Edits to an antibody Fv against a Solirubrobacterales thermonuclease family protein

The target is a thermonuclease family protein from a Solirubrobacterales bacterium, possibly a single domain of it.

Target sequence: MAKVDRVVDGDTAKVFVNGQDEYVRYIGIDTPESVKEGAPVECYGKEASRYNEQLLARNPQVRLVFDREKRDQYGRLLAYVYSGPILLQSELLRGGYATTLEIPPNTSKADQFAELESEAREAGRGLWSAC

Starting Fv, numbered sequentially along each chain: VH: EVQLQESGPSLVKPSQTLSLTCSVTGVSITDFPANWIRKFPGNKFEYMGYIEPDGSANYNPSLKSRISFTRDTSKNQFYLKLNSVTTEDTATYYCAIGMFSIWGAGTTVTVSS VL: DVVMTQSPVSLPVSLGDQASISCRSSQSLVRSSGTNLLHWFLQKPGQSPKLLIYKASNRASGVPDRFSGSGSGTDFTFKISRVEAEDLGVYFCFQVLYVPLTFGGGTKLEIK

In silico complex, binder last:
Amino acid sequence: MAKVDRVVDGDTAKVFVNGQDEYVRYIGIDTPESVKEGAPVECYGKEASRYNEQLLARNPQVRLVFDREKRDQYGRLLAYVYSGPILLQSELLRGGYATTLEIPPNTSKADQFAELESEAREAGRGLWSAC
Amino acid sequence: EVQLQESGPSLVKPSQTLSLTCSVTGVSITDFPANWIRKFPGNKFEYMGYIEPDGSANYNPSLKSRISFTRDTSKNQFYLKLNSVTTEDTATYYCAIGMFSIWGAGTTVTVSS
Amino acid sequence: DVVMTQSPVSLPVSLGDQASISCRSSQSLVRSSGTNLLHWFLQKPGQSPKLLIYKASNRASGVPDRFSGSGSGTDFTFKISRVEAEDLGVYFCFQVLYVPLTFGGGTKLEIK
């Protein structure tokens, strides 16, 4: 179990786990970048960041499920992130806040995520309408 | 078939508020954002912003002090208000959805005394 | 804001000619995924805009294969391999990566 300290953007959060501060990058998705104050913001980036915050607002305790590689080249944890029964990646994709980004070997949910992305795209949700 | 239709006054006086409606048929507006765009005389487009399903909006900073978007899901409509208009707000106003694949027909608004 | 510069402003052609339109952005429009967030649309006189190419190189549904888009980063090209009368109008590029979204100034495709 990990406790979310804050959302960094739509696909990244700062957590406290095993007595350490860690950054978690959500496996399998890419959200538009949100840049605070004074810099250009990507289309739907603030919305993705806000939705990530909303998903975690009721339960900031998350379960991190790893795939084949646990860390990226920057030292961030790579995980599927569960808040109770909710997989954050699935909700971000379903709502149109993210696109798929599959980076081998961490591809265990690639087919599931592609289906959710297609559903959001066909329904014109989120970035599939605004951008 | 999904269709968008803008409506509102064709003439508005300076300093007044412009109010426009985008009516949507063929799909419910409950699940997707909608965009507002305007085209000035001389083929110059300006993106105005979008409204999300929850009613929150993202506005072009150049208009932020004067513009608001709302919606009514029971009528399947999006709304635009632009305050304190000047002759420089004379344009054809459009709504668009679906990654700009679906546009309304546009409504031309002239701001003149 | 991202400035979008189209050239030429006017493009006179004969029917059957090849047409080529350039669009340059003041900032790169490519995301880390390699996707270029630039669209092309046509507006014919008296009509609403029609999306032709999305994400730099993808034809929208129902768009004939004589229309194509290419380019990456800051330099983008739209081409019509063989111009038909129904293709006349004003073509616009439109960047959708950075808010506010911004448009090119348009290229009028017209008969010589």

All structures and effects on binding described here are computed predictions, not laboratory measurements.

The first trial makes light-chain V96I, and the variant is predicted to bind worse than the starting design, which remains the incumbent. In CDR-L3, isoleucine rests against target Cys131 as valine does, but light-chain His39 loses its hydrogen bond to the Cys131 backbone. The extra methyl group may crowd this site.

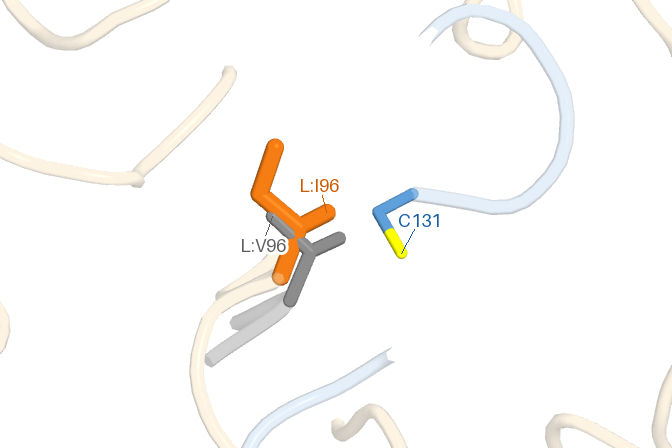
Light-chain V96I beside target Cys131, with the old side chain gray, the new one orange and the target blue. The close-ups each come from a single predicted structure, whose polar contacts are dashed; the description keeps to bonds found in a majority of the models.

Heavy-chain D31W with light-chain Y98K may render the binder far less potent than the incumbent. Heavy-chain Asp31 in CDR-H1 only grazes target Arg125, while light-chain Tyr98 in CDR-L3 lies against target Pro40 and Glu42. The model cannot place the variant reliably, so the added bulk and the lost aromatic ring are both possible causes.

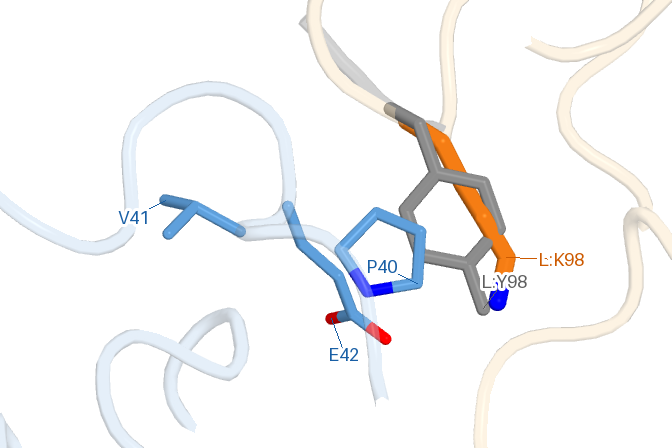
Light-chain Y98K with target Pro40, Val41 and Glu42.

Light-chain L97K gives an interface that is likely better than the incumbent's, and it is carried forward. Both leucine and lysine lie against target Glu42 and form a backbone hydrogen bond with target Cys43. These unchanged contacts do not explain the gain. A positive charge near the glutamate may help, although no salt bridge appears.

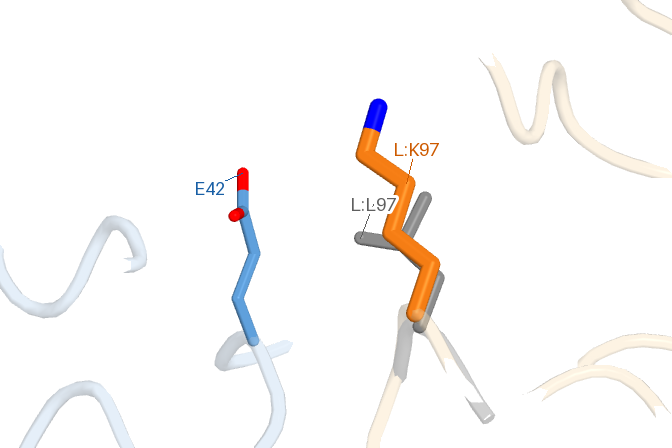
Light-chain L97K beside target Glu42.

Heavy-chain Y50L with heavy-chain F100L is likely very detrimental to binding. In CDR-H2, Tyr50 covers target Tyr44, Glu47 and Ala130 and hydrogen-bonds to Glu47, whereas leucine keeps only the Tyr44 packing. In CDR-H3, replacing Phe100 gives up packing on target Ala130 and Cys131. A few contacts form elsewhere, but heavy-chain Pro33, Asn35 and Gly98 all lose hydrogen bonds to target Ser129, suggesting that the heavy chain sits differently without the two rings.

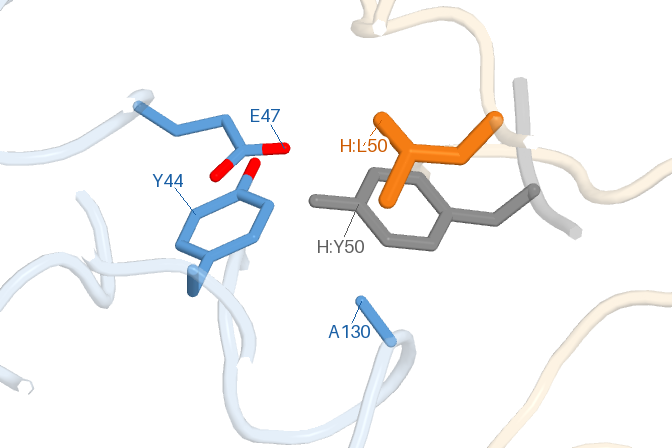
Heavy-chain Y50L with target Tyr44, Glu47 and Ala130.

For heavy-chain E52V with heavy-chain G98S, the interface is predicted to bind far better, and this variant becomes the incumbent. Glu52 in CDR-H2 has a salt bridge to target Arg50 and a hydrogen bond to target Tyr44, but sits close to the like charge of target Glu47. Valine packs against Tyr44 and Glu47 without that repulsion, which plausibly outweighs the lost bonds. Heavy-chain Ser98 keeps glycine's backbone bond to target Ser129. Nearby, heavy-chain Tyr50 gains a bond to the Tyr44 backbone and heavy-chain Asn35 settles against target Ala130, while heavy-chain Asn58 releases Glu47.

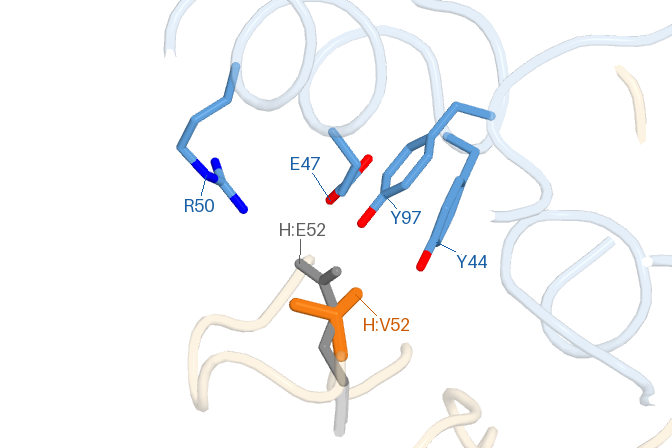
Heavy-chain E52V with target Tyr44, Glu47, Arg50 and Tyr97.

Heavy-chain D54T with light-chain K97G may make the binder less potent than the incumbent. Threonine cannot replace the CDR-H2 aspartate's salt bridge to target Arg50, and heavy-chain Ser56 also loses its hydrogen bond to that arginine. Glycine keeps the backbone bond to target Cys43 but has no side chain to lay against target Glu42. Either loss could account for the result.

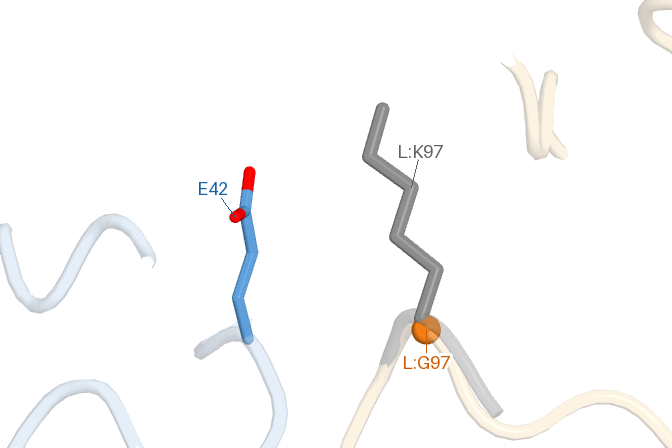
Light-chain K97G beside target Glu42.

Heavy-chain S98G, a return to the starting residue, yields an interface likely about equal to the incumbent's, so serine stays. The hydrogen bond to target Ser129 comes from the backbone, which either residue supplies. This points to E52V as the main source of the earlier paired gain.

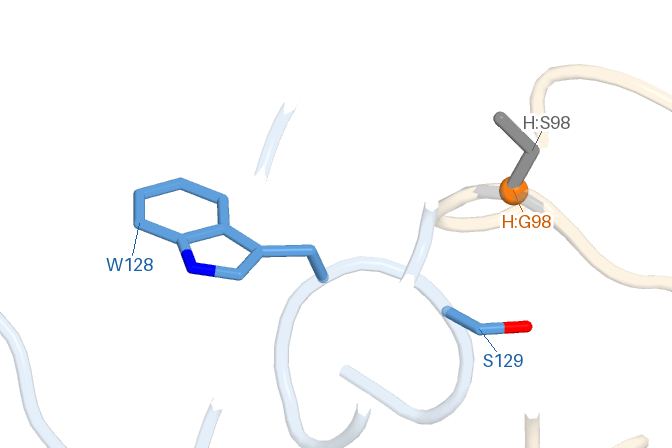
Heavy-chain S98G with target Trp128 and Ser129.

Heavy-chain F32G with heavy-chain S98I is likely detrimental to binding. Position 32 in CDR-H1 only brushes target Gly124 and Ser129 before and after, and isoleucine retains the backbone bond to Ser129. The local contacts thus explain little, but heavy-chain Asp54 loses its salt bridge to target Arg50. Removing a ring or adding a branched side chain may shift the loops.

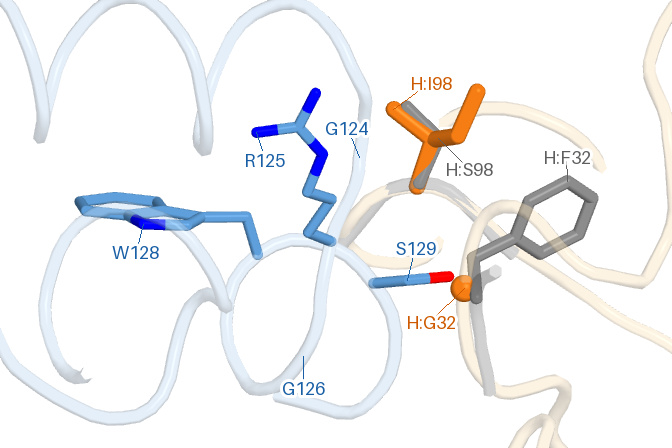
Heavy-chain F32G and S98I with target Gly124, Arg125, Gly126, Trp128 and Ser129.

The heavy-chain F100K variant is predicted to bind far worse. Phenylalanine's packing on target Ala130 and Cys131 gives way to marginal contact between lysine and target Trp128. Heavy-chain Pro33 and Asn35 lose their bonds to target Ser129, and Pro33 leaves target Tyr44, although heavy-chain Phe32 gains contact with target Gly124. A flexible, charged side chain appears ill suited to this nonpolar patch.

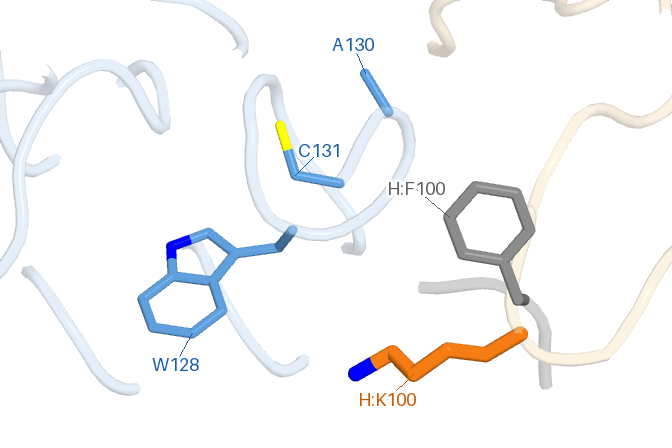
Heavy-chain F100K with target Trp128, Ala130 and Cys131.

Heavy-chain M99R with light-chain R31H may leave the binder less potent than the incumbent. In CDR-H3, arginine preserves methionine's backbone bonds to target Trp128 and Ser129 and its packing on Trp128 and Cys131, though heavy-chain Phe100 slips off target Ala130. In CDR-L1, the shorter, mostly neutral histidine loses Arg31's salt bridges to target Asp30 and Glu42 and its bond to the target Thr31 backbone. That loss is a plausible cause, but neither edit is tested alone.

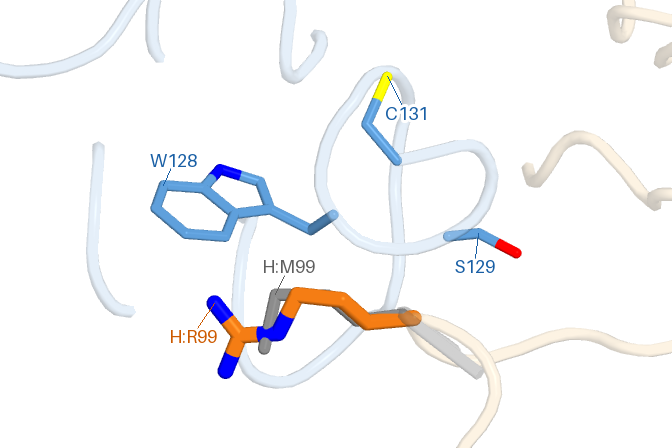
Heavy-chain M99R with target Trp128, Ser129 and Cys131.

With light-chain S32R and light-chain V99L, the interface is likely better than the incumbent's, and both edits are kept. In CDR-L1, arginine trades serine's hydrogen bond to target Asp30 for packing on target Leu101, despite approaching the like charges of target Arg25 and Arg76. In CDR-L3, leucine keeps the backbone bond to target Val41 and the contact with Cys43, while its packing moves from Val41 to Glu42. The larger side chains may fit the surface better, but their contributions cannot be separated.

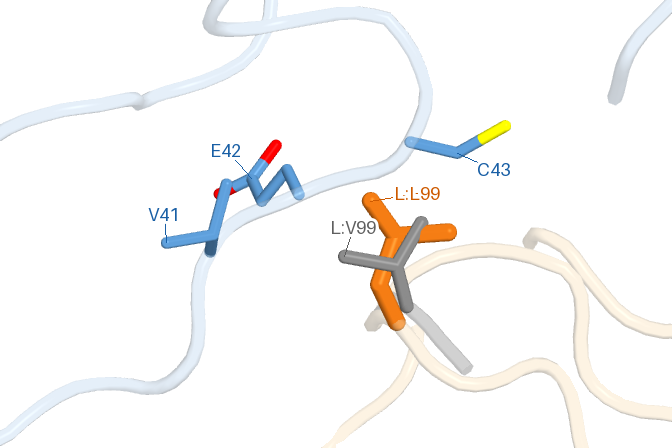
Light-chain V99L with target Val41, Glu42 and Cys43.

Heavy-chain Y50T with light-chain V96R is likely very detrimental to binding. No dependable model of the complex results, so the new contacts are unknown. Threonine is probably too short to reproduce tyrosine's bonds and packing at target Tyr44 and Glu47, and arginine brings bulk and charge to the site by target Cys131 where even isoleucine is disfavored.

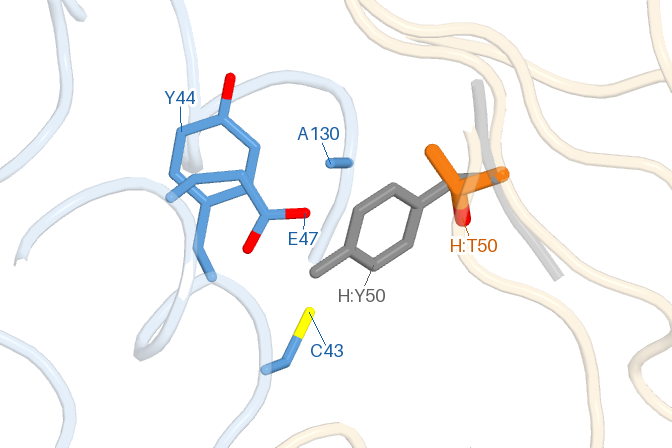
Heavy-chain Y50T with target Cys43, Tyr44, Glu47 and Ala130.

For heavy-chain Y50L alone, the interface is predicted to bind worse. Leucine makes only glancing contact with target Tyr44, Glu47 and Ala130 and lacks tyrosine's hydrogen-bonding hydroxyl. Heavy-chain Asn58 regains its bond to Glu47, heavy-chain Asn35 moves its bond from target Ser129 to Ala130, and heavy-chain Met99 stops packing on target Trp128. The decline is smaller than with F100L included, which suggests that F100L adds a cost, although the incumbent has changed in between.

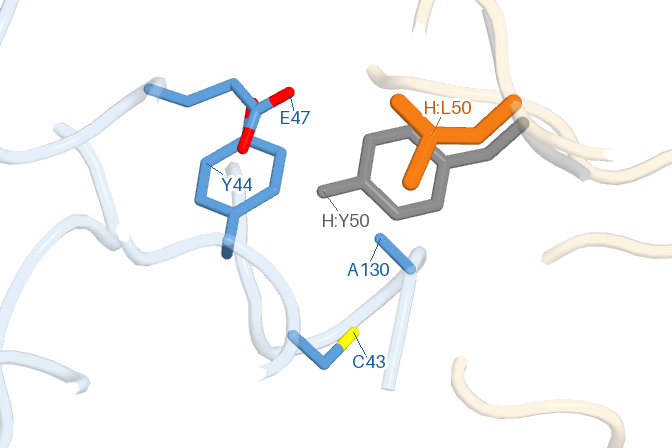
Heavy-chain Y50L with target Cys43, Tyr44, Glu47 and Ala130.

Light-chain Y98F may leave the binder about as potent as the incumbent, which retains tyrosine. Phenylalanine lies against target Pro40 and Glu42 in the same way, so the ring appears sufficient and the hydroxyl dispensable.

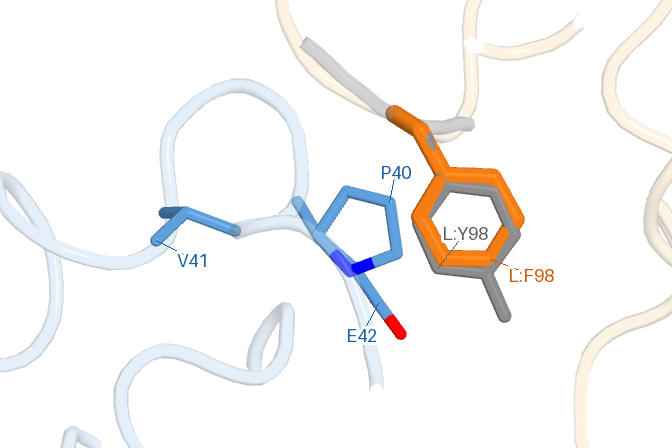
Light-chain Y98F with target Pro40, Val41 and Glu42.

Heavy-chain F100L with light-chain K97V gives an interface likely far worse than the incumbent's. Leucine again fails to pack on target Ala130 and Cys131. Valine keeps lysine's contacts with target Glu42 and Cys43 but lacks its charge. Light-chain Arg31 and His39 also lose their bonds to the backbones of target Thr31 and Cys131, respectively. K97V may contribute, but every variant lacking heavy-chain Phe100 shows a large predicted loss.

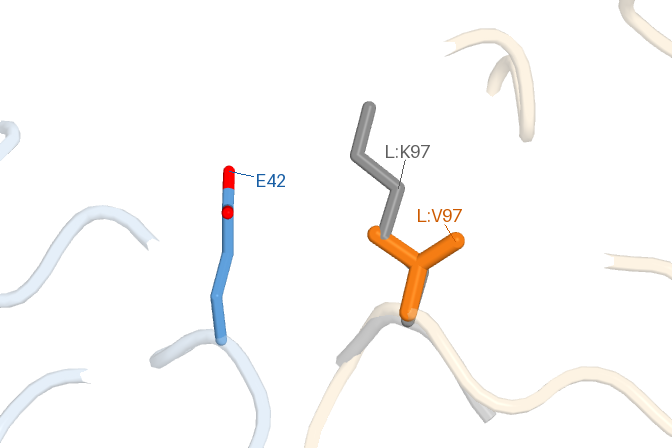
Light-chain K97V beside target Glu42.

The best design carries heavy-chain E52V and G98S and light-chain S32R, L97K and V99L. Its modelled interface is confident, and it is predicted to bind far better than the starting design.

Final sequences: VH: EVQLQESGPSLVKPSQTLSLTCSVTGVSITDFPANWIRKFPGNKFEYMGYIVPDGSANYNPSLKSRISFTRDTSKNQFYLKLNSVTTEDTATYYCAISMFSIWGAGTTVTVSS VL: DVVMTQSPVSLPVSLGDQASISCRSSQSLVRRSGTNLLHWFLQKPGQSPKLLIYKASNRASGVPDRFSGSGSGTDFTFKISRVEAEDLGVYFCFQVKYLPLTFGGGTKLEIK

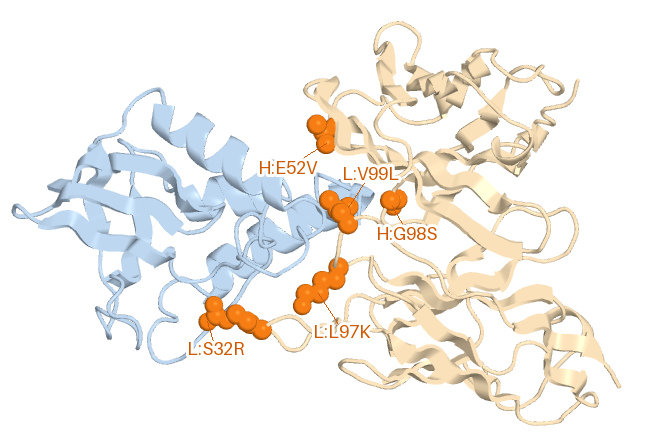
The final complex, with the target pale blue, the binder pale orange and the side chains that differ from the start as orange spheres.

The predictions favor a binder that holds two stretches of this target, Pro40 to Arg50 and Trp128 to Cys131, through aromatic packing and backbone hydrogen bonds. On the heavy chain, they favor phenylalanine at 100 against target Ala130 and Cys131, tyrosine at 50 against target Tyr44 and Glu47, and a small nonpolar residue such as valine at 52. Glycine or serine serves at heavy-chain 98, whose backbone joins heavy-chain Pro33, Asn35 and Met99 in holding target Ser129. On the light chain, they favor valine at 96, lysine at 97 and an aromatic ring at 98, with Arg32 and Leu99 supported only as a pair.

The salt bridges from heavy-chain Asp54 to target Arg50 and from light-chain Arg31 to target Asp30 and Glu42 appear worth keeping, though that evidence comes from paired edits. The predictions disfavor a negative charge at heavy-chain 52 beside target Glu47, loss of the ring at heavy-chain 50 or 100, and added bulk at light-chain 96.